User: The target is an L-fucosyltransferase from the nematode Meloidogyne, possibly just one domain of it.

Target sequence: MGILAEIKKVDINDFYQIFQSPNSPLLIGIHARHGIDLTMHQRNQRYGHTVATSEYYKNAMEFFTKKIKNNLIIFLVISDNMSWAKRNIGGIEGSNKRIFIKYLNSGYREIDMAILAKCNHLIISTGTFSWWSAYLLQTKKNNSKIIYFGDWPKKGSLLERIVEKRDYFMPSWIPMK

Starting binder, a 66-residue minibinder: MKLVRLFLPNGSFYEISPKNFKAGAVLTIDVSAFDDDDDDDEDLVRVYKQARRLARRFGVKLILKF

Predicted complex (target, then binder):
């Protein structure tokens, strides 16, 4: 009945109890910023802003599931577009009984960021909410792995010409496509 | 302690206190502060370059808000 029964019933109130169990699952936060108005804004597109793709999230999730074989894994998905997130972030569970995906909406940005910053690892989107969630997590857990979308900014764009990624991202953060 | 100014295209500026540049400090450029027309491309470049110099001088990160 132990950890597997607790994982099947996880919600925000039960989250704390999982951390108390032997062989606690690894929590991997996923932030997905895909609000239609923000992603389709003409100014952002002209400057070369890009958004993380479904393939990016698949590859980033597989990075963890391939390297972590002996733990239960819970992917905690937070998004401003939960319809998109549910359609496009998932499908890696398969028959694998140790991989779970939970979609969370606390209704408050500050609580969402606190949840992400308490995970073991993060897969982030493009934007400041994602960036801060990763920064706060890593100041508390310096061995956390942070995956970020590497196809940002768009090739040939204004942002690609001016942005120095070494000034933007931490050296330990891992780019993926 | 002197305030550092980051000048905007309309002649206004942000004042930045170096005392806020302790561990974890981050400079953020709000891209929505710029209009959609082509003239704002040069303004964004100028503001970004100013912010980059400050970020490097004080050892802090420089990020963009969309």
């Amino acid at each position: 009945m132990g950890i597997l029964a607790e994982i099947k019933k996880v919600d925000i109130n039960d989250f704390y109890q999982i951390f108390q169990s032997p062989n606690s699952p690894l929590l991997i936060g996923i932030h997905a910023r895909h609000g239609i108005d923000l992603t389709m804004h003409q100014r952002n597109q002209r400057y070369g802003h890009t958004v993380a793709t479904s393939e990016y999230y698949k590859n980033a999730m597989e990075f963890f599931t391939k390297k972590i074989k002996n733990n239960l894994i819970i992917f905690l998905v937070i998004s401003d577009n939960m319809s998109w997130a549910k359609r496009n972030i998932g499908g890696i569970e398969g028959s694998n009984k140790r991989i779970f995906i939970k979609y969370l909406n606390s209704g408050y940005r500050e609580i969402d960021m606190a949840i992400l910053a308490k995970c073991n690892h993060l897969i982030i989107s493009t934007g400041t909410f994602s960036w801060w969630s990763a920064y706060l997590l890593q100041t508390k857990k310096n061995n956390s792995k942070i995956i970020y979308f590497g196809d940002w900014p768009k090739k040939g764009s204004l942002l690609e010409r001016i942005v120095e990624k070494r000034d933007y991202f931490m050296p330990s953060w891992i780019p993926m496509k | 302690m002197k305030l550092v100014r980051l000048f905007l295209p309309n002649g206004s500026f942000y004042e930045i206190s170096p005392k806020n540049f302790k561990a974890g400090a981050v400079l953020t450029i709000d891209v929505s502060a710029f209009d959609d027309d082509d003239d704002d491309d040069e303004d964004l470049v100028r503001v970004y370059k100013q912010a980059r110099r400050l970020a490097r001088r004080f050892g802090v990160k420089l990020i963009l808000k969309f």

What does the site look like?

Reply: It combines aromatic and aliphatic target residues, including Y47, W131, W132, W152, L159, I162 and Y168, with charged ones such as R43, R46 and D167. The binder meets it with a helix, strands and loops. Every structure and binding outcome here is a prediction, with no experimental measurement behind it.

User: Do the binder mutations D41N, R52N and I63D together give the target a stronger partner than the starting design?

Reply: No, a far weaker one is predicted, with no reliable binding position. Helix residue D41 originally forms a salt bridge with target R46, R52 grazes target I162 and D167, and strand residue I63 rests against target T128, W131 and Y168. Losing the bridge or placing a charge among aromatic rings could each be costly. The starting design remains the current lead.

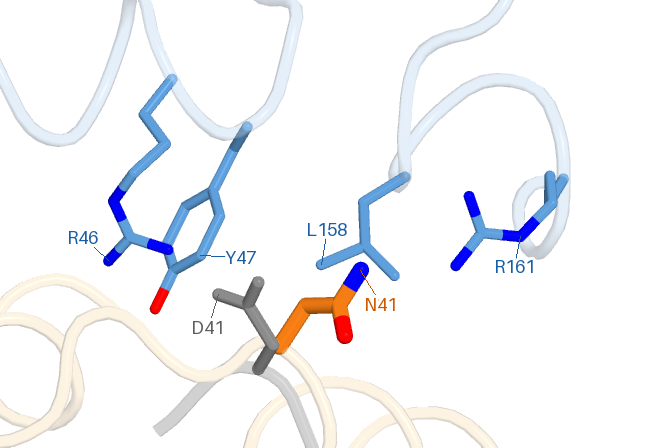
D41N, laid onto the earlier pose, near target R46, Y47, L158 and R161, with the old side chain gray, the new one orange and target residues blue. These views use one predicted model apiece and draw its polar contacts as dashes; the text goes by what most predictions agree on, which may be fewer bonds.

User: How do S32M, D35A and L62F affect recognition of the target?

Reply: Predicted recognition suffers. Loop residues M32 and A35 make closer contact with target R43, but position 62, on the last strand, loses its backbone hydrogen bond to target D167. Its binder neighbours K61 and K65 also lose contacts, so a disturbed strand may outweigh the loop's gains.

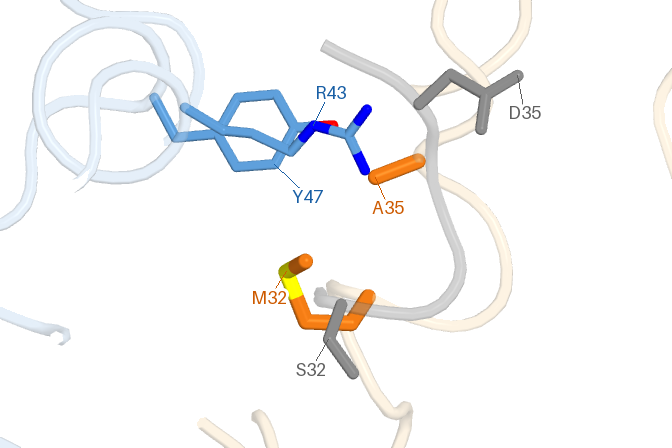
D35A and S32M beside target R43 and Y47.

User: Is the D37E, V45L, I63A variant a stronger binder than the current lead?

Reply: No, it is predicted to be much weaker, and its placement is uncertain. Loop residue D37 only brushes target R46, while helix residue V45 touches target I162. Alanine at 63 would leave space beside target W131 and Y168, a plausible cost, although the three mutations cannot be separated.

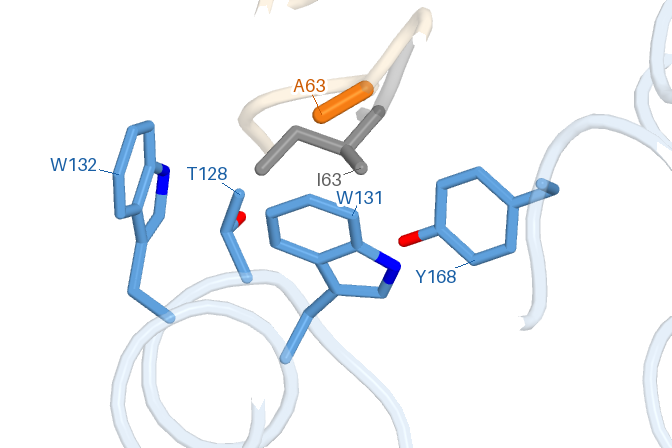
I63A with target T128, W131, W132 and Y168.

User: Does R52H alone gain or lose affinity?

Reply: It loses predicted affinity and has no dependable pose. R52 makes only glancing contact with target I162 and D167, so contacts explain little. Histidine is shorter and mostly neutral, and may complement that acidic area less well.

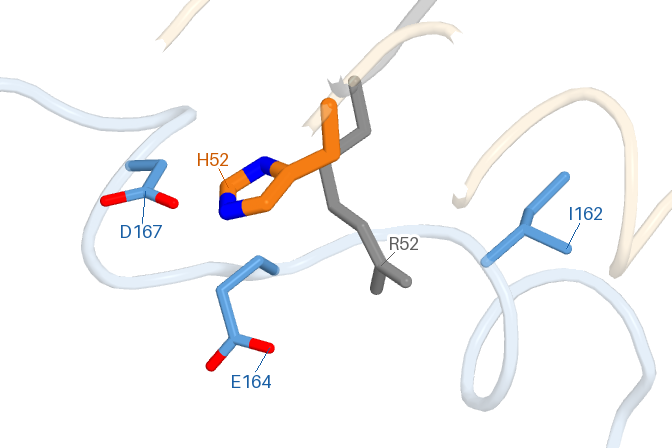
R52H near target I162, E164 and D167.

User: Assess whether F66I damages binding.

Reply: It does; modelled binding suffers, and the binder's position becomes unclear. F66, the last binder residue, nestles among target N44, H49, W152 and L159. Isoleucine is also hydrophobic, but probably cannot replace a broad, flat ring there.

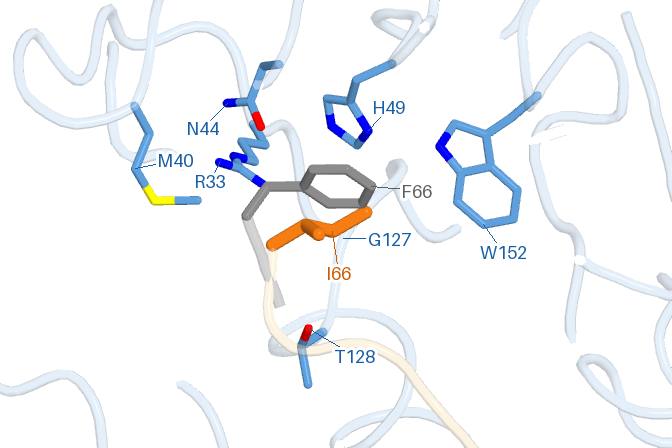
F66I amid target R33, M40, N44, H49, G127, T128 and W152.

User: Should D35E go into an affinity-maturation round?

Reply: It is optional; predicted binding seems unaffected. Aspartate skims target R43 and R46, and glutamate keeps the charge while adding only a faint touch on target Y47. The starting design stays the current lead.

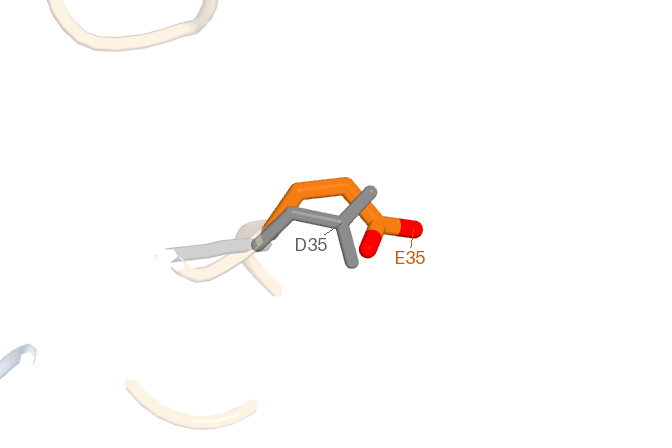
D35E, with no target residue close enough to be drawn.

User: Does V26Q give the target a stronger partner?

Reply: No, a much weaker one in the prediction, without a trustworthy pose. Strand residue V26 lies against target W131 and W132. Those rings likely suit a compact hydrophobic group better than a longer polar amide, and valine also favors strand structure.

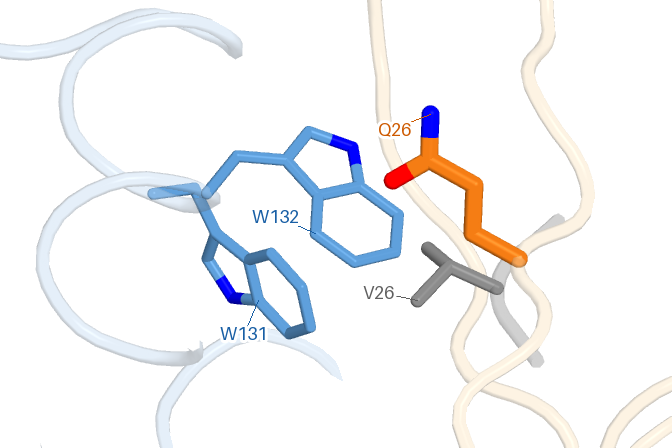
V26Q beside target W131 and W132.

User: What does L44F do to recognition?

Reply: Predicted recognition improves. Leucine at this helix position touches target Y47; phenylalanine keeps that contact and reaches target L159 and I162, apparently filling the hydrophobic space between them. Binder V45 also gains contact with target L158, and binder R52 hydrogen-bonds to the backbone of target I162. This design becomes the current lead.

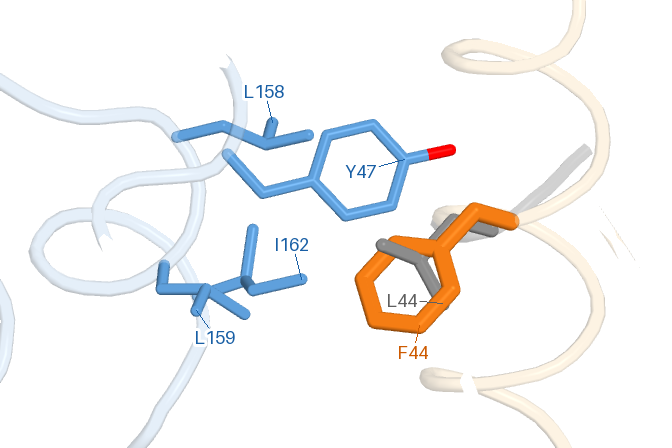
L44F among target Y47, L158, L159 and I162.

User: Is a variant adding F34W, Y48F and L64F stronger than the current lead?

Reply: No, it is computed to be far weaker, with no clear docking position. Loop residue F34 grazes target R43 and Y47, helix residue Y48 meets target I162 and V163, and strand residue L64 meets target W152 and Y168. Larger rings at 34 and 64 may crowd the interface, or the lost hydroxyl at 48 may matter.

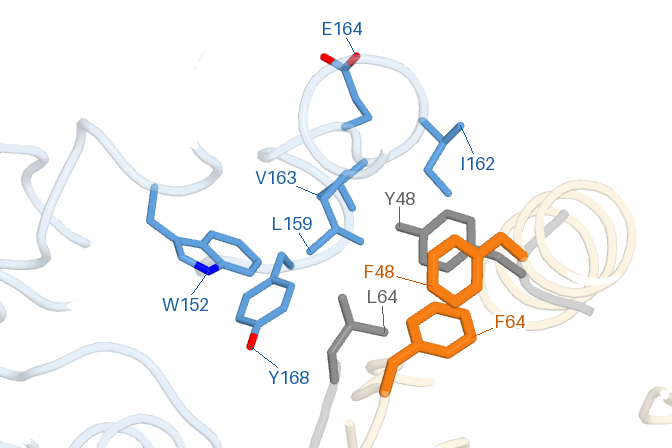
L64F and Y48F, laid onto the earlier pose, with target W152, L159, I162, V163, E164 and Y168.

User: Does combining D35Q, F44I and L64I gain or lose affinity?

Reply: It loses affinity in the model. Q35 stays peripheral. I44 keeps target Y47 and picks up L158, but gives up L159 and I162, while I64 trades target W152 for I162. New contacts elsewhere, including a salt bridge from binder E42 to target R161, apparently do not make up for the altered hydrophobic fit.

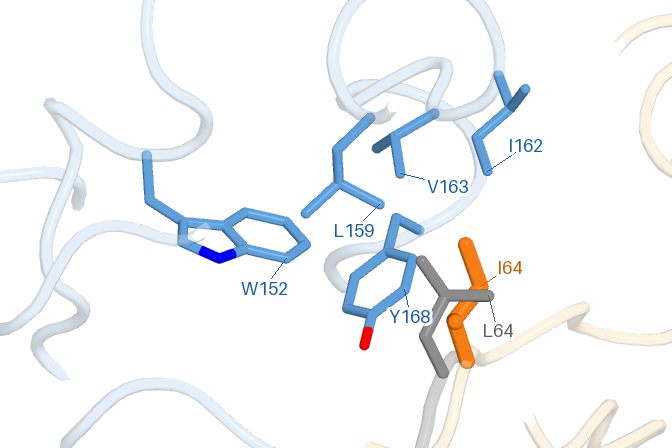
L64I with target W152, L159, I162, V163 and Y168.

User: Does K65R damage binding?

Reply: It doesn't; predicted binding is stable. Both long, positive side chains lie against target T128 from the last strand, so arginine appears to do the same job. It is not carried forward.

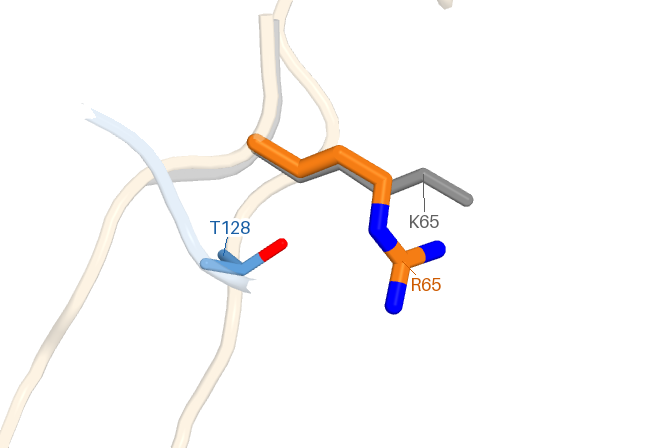
K65R next to target T128.

User: Should P9S, K19D and V60G go into affinity maturation?

Reply: Yes; together they seem to boost predicted binding. None of these loop positions has a lasting target contact beforehand. Afterwards D19 touches target W132, and binder F66 gains a backbone hydrogen bond to target R33 and contact with target L38. S9 and G60 might act through loop shape, but no single mutation can take the credit. This is the new current lead.

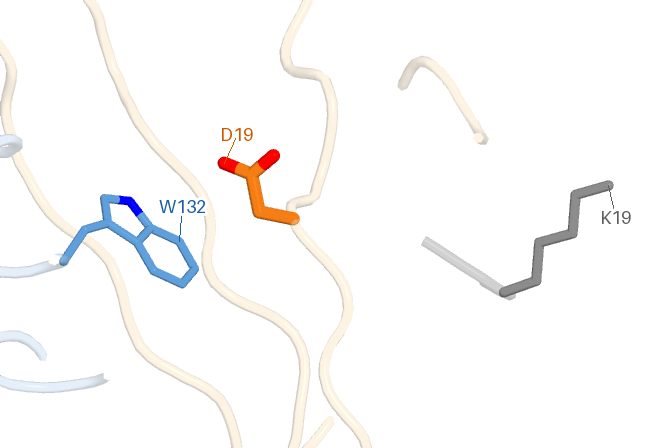
K19D beside target W132, with the old binder laid onto the new pose.

User: Does F21E give the target a stronger partner?

Reply: No, an equivalent one is expected. Neither side chain at this loop position holds a target contact, which probably explains why such a large chemical change is tolerated. The current lead stands.

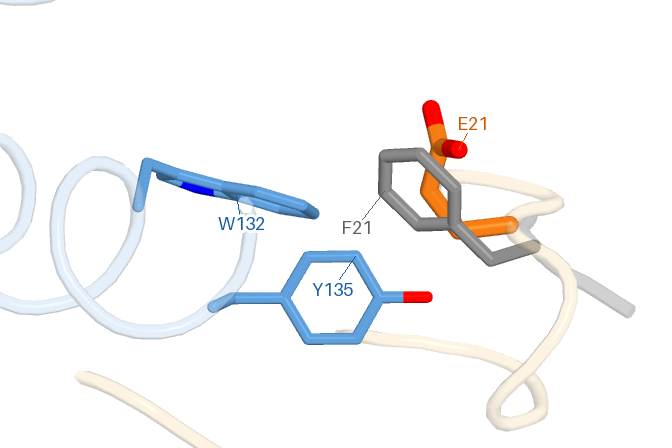
F21E with target W132 and Y135.

User: How does D40E affect recognition?

Reply: Predicted recognition looks essentially the same. Either acid at this helix position only brushes target Y47, so the extra length finds nothing new. D40 is kept.

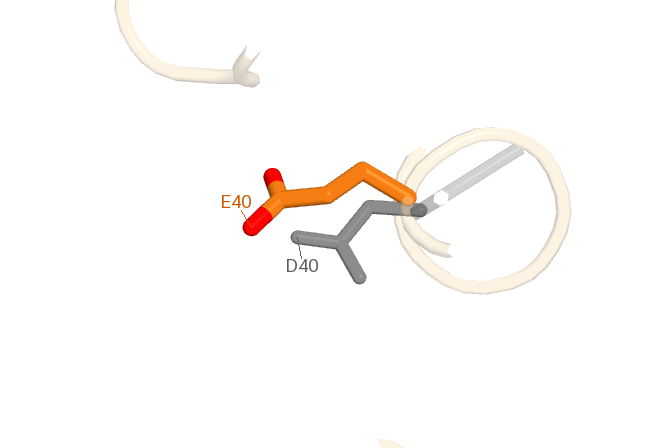
D40E, with no target residue near enough to be shown.

User: Is the variant with D35Q alone a stronger binder?

Reply: No, it is modelled as equivalent, and is not kept. In the current lead, D35 hydrogen-bonds to target H41 and forms a salt bridge with target R43. Glutamine loses both, but binder D36 gains contact with target R43 and a salt bridge with target R46, possibly compensating.

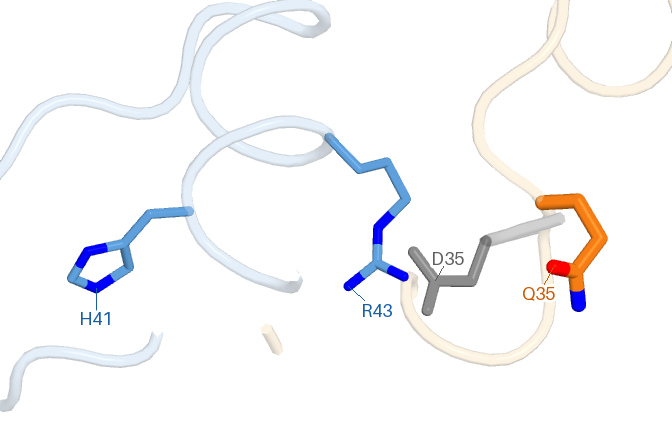
D35Q near target H41 and R43.

User: Do T28I, D40Q and L62M together gain or lose affinity?

Reply: They lose a great deal of predicted affinity, and the contacts do not explain why. Strand position 28 still only grazes target T128, now with W132 as well, and Q40 still brushes target Y47. M62 keeps the backbone hydrogen bond to target D167.

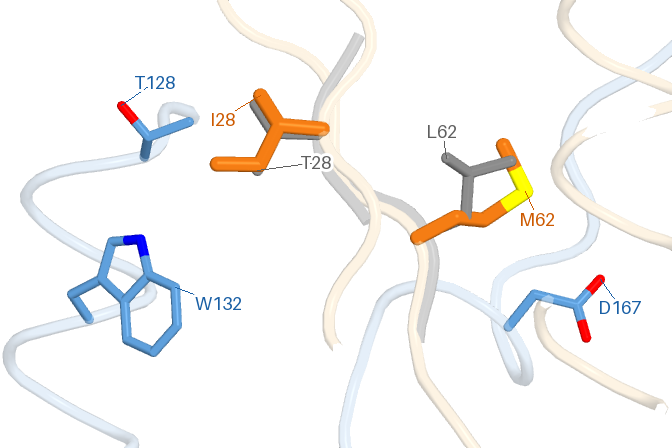
L62M and T28I with target T128, W132 and D167.

User: Assess whether P18A damages binding.

Reply: It doesn't; predicted binding improves, making this the current lead. Neither residue at this strand position keeps contact with the target, and binder K65 even loses its contact with target T128. Any benefit is probably indirect, perhaps because removing proline frees the backbone next to binder D19.

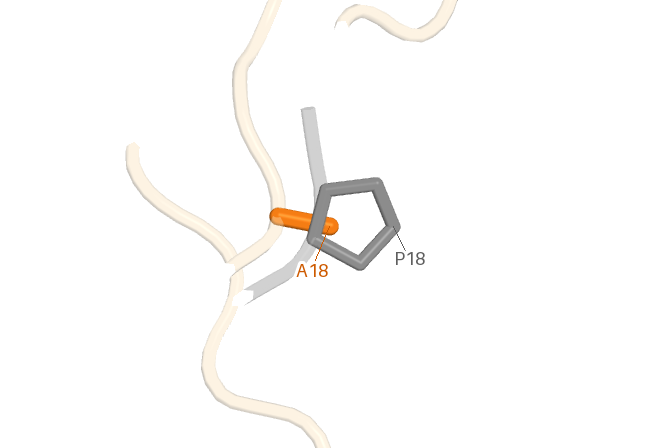
P18A, with no target residue within drawing range.

User: Should D39V, D40T and R52K go into affinity maturation?

Reply: No; they seem to undermine predicted binding. Position 39 stays clear of the target, and T40 loses the faint touch on target Y47. K52 swaps arginine's contact with target D167 for a hydrogen bond to the backbone of target I162. Binder V31 and D36 also lose backbone hydrogen bonds to target R43 and R46. Removing acids near those arginines may contribute, but the cause is not isolated.

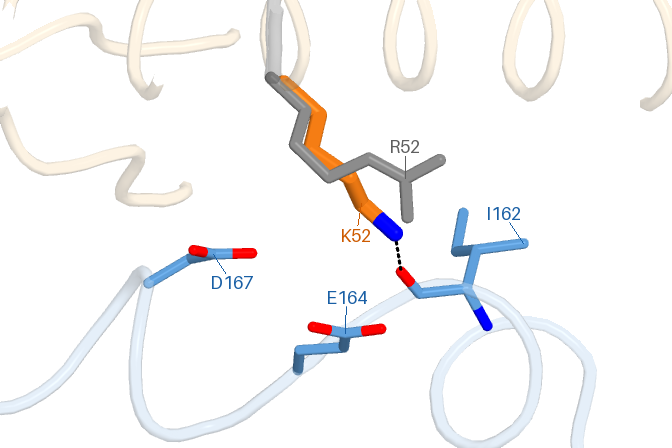
R52K near target I162, E164 and D167.

User: Which design is best overall?

Reply: The one carrying P9S, P18A, K19D, L44F and V60G. It is predicted to bind far better than the starting design, with a confidently modelled interface.

Final sequence: MKLVRLFLSNGSFYEISADNFKAGAVLTIDVSAFDDDDDDDEDFVRVYKQARRLARRFGGKLILKF

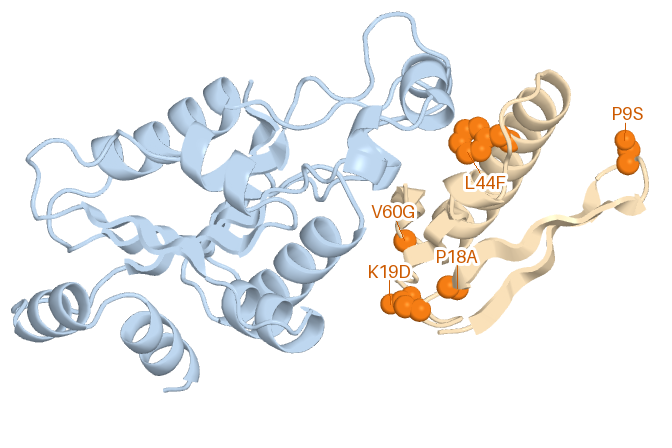
The whole final complex, with the target pale blue, the binder pale orange and side chains that differ from the start as orange spheres.

User: What does this target want from a binder?

Reply: The predictions favor well-fitted hydrophobic side chains. Single mutations support phenylalanine at binder position 44, spanning target Y47, L159 and I162; phenylalanine at 66, by target H49 and W152; and valine at 26, against target W131 and W132. Binder V45, Y48, I63 and L64 extend that surface, though they are changed only in combinations.

Around it, the favored design sets acidic D36 and D41 against target R46, and basic R52 and R56 near target D167. Binder K61 hydrogen-bonds to the target backbone at R166 and F169, and binder L62 pairs backbone to backbone with target D167. Away from direct contact, alanine is preferred to proline at 18, while binder positions 21, 35, 40 and 65 tolerate the single mutations tried.

The predictions argue against glutamine at 26, histidine at 52 and losing the ring at 44 or 66. More tentatively, they disfavor charging or shrinking position 63 and replacing leucine at 62 or 64.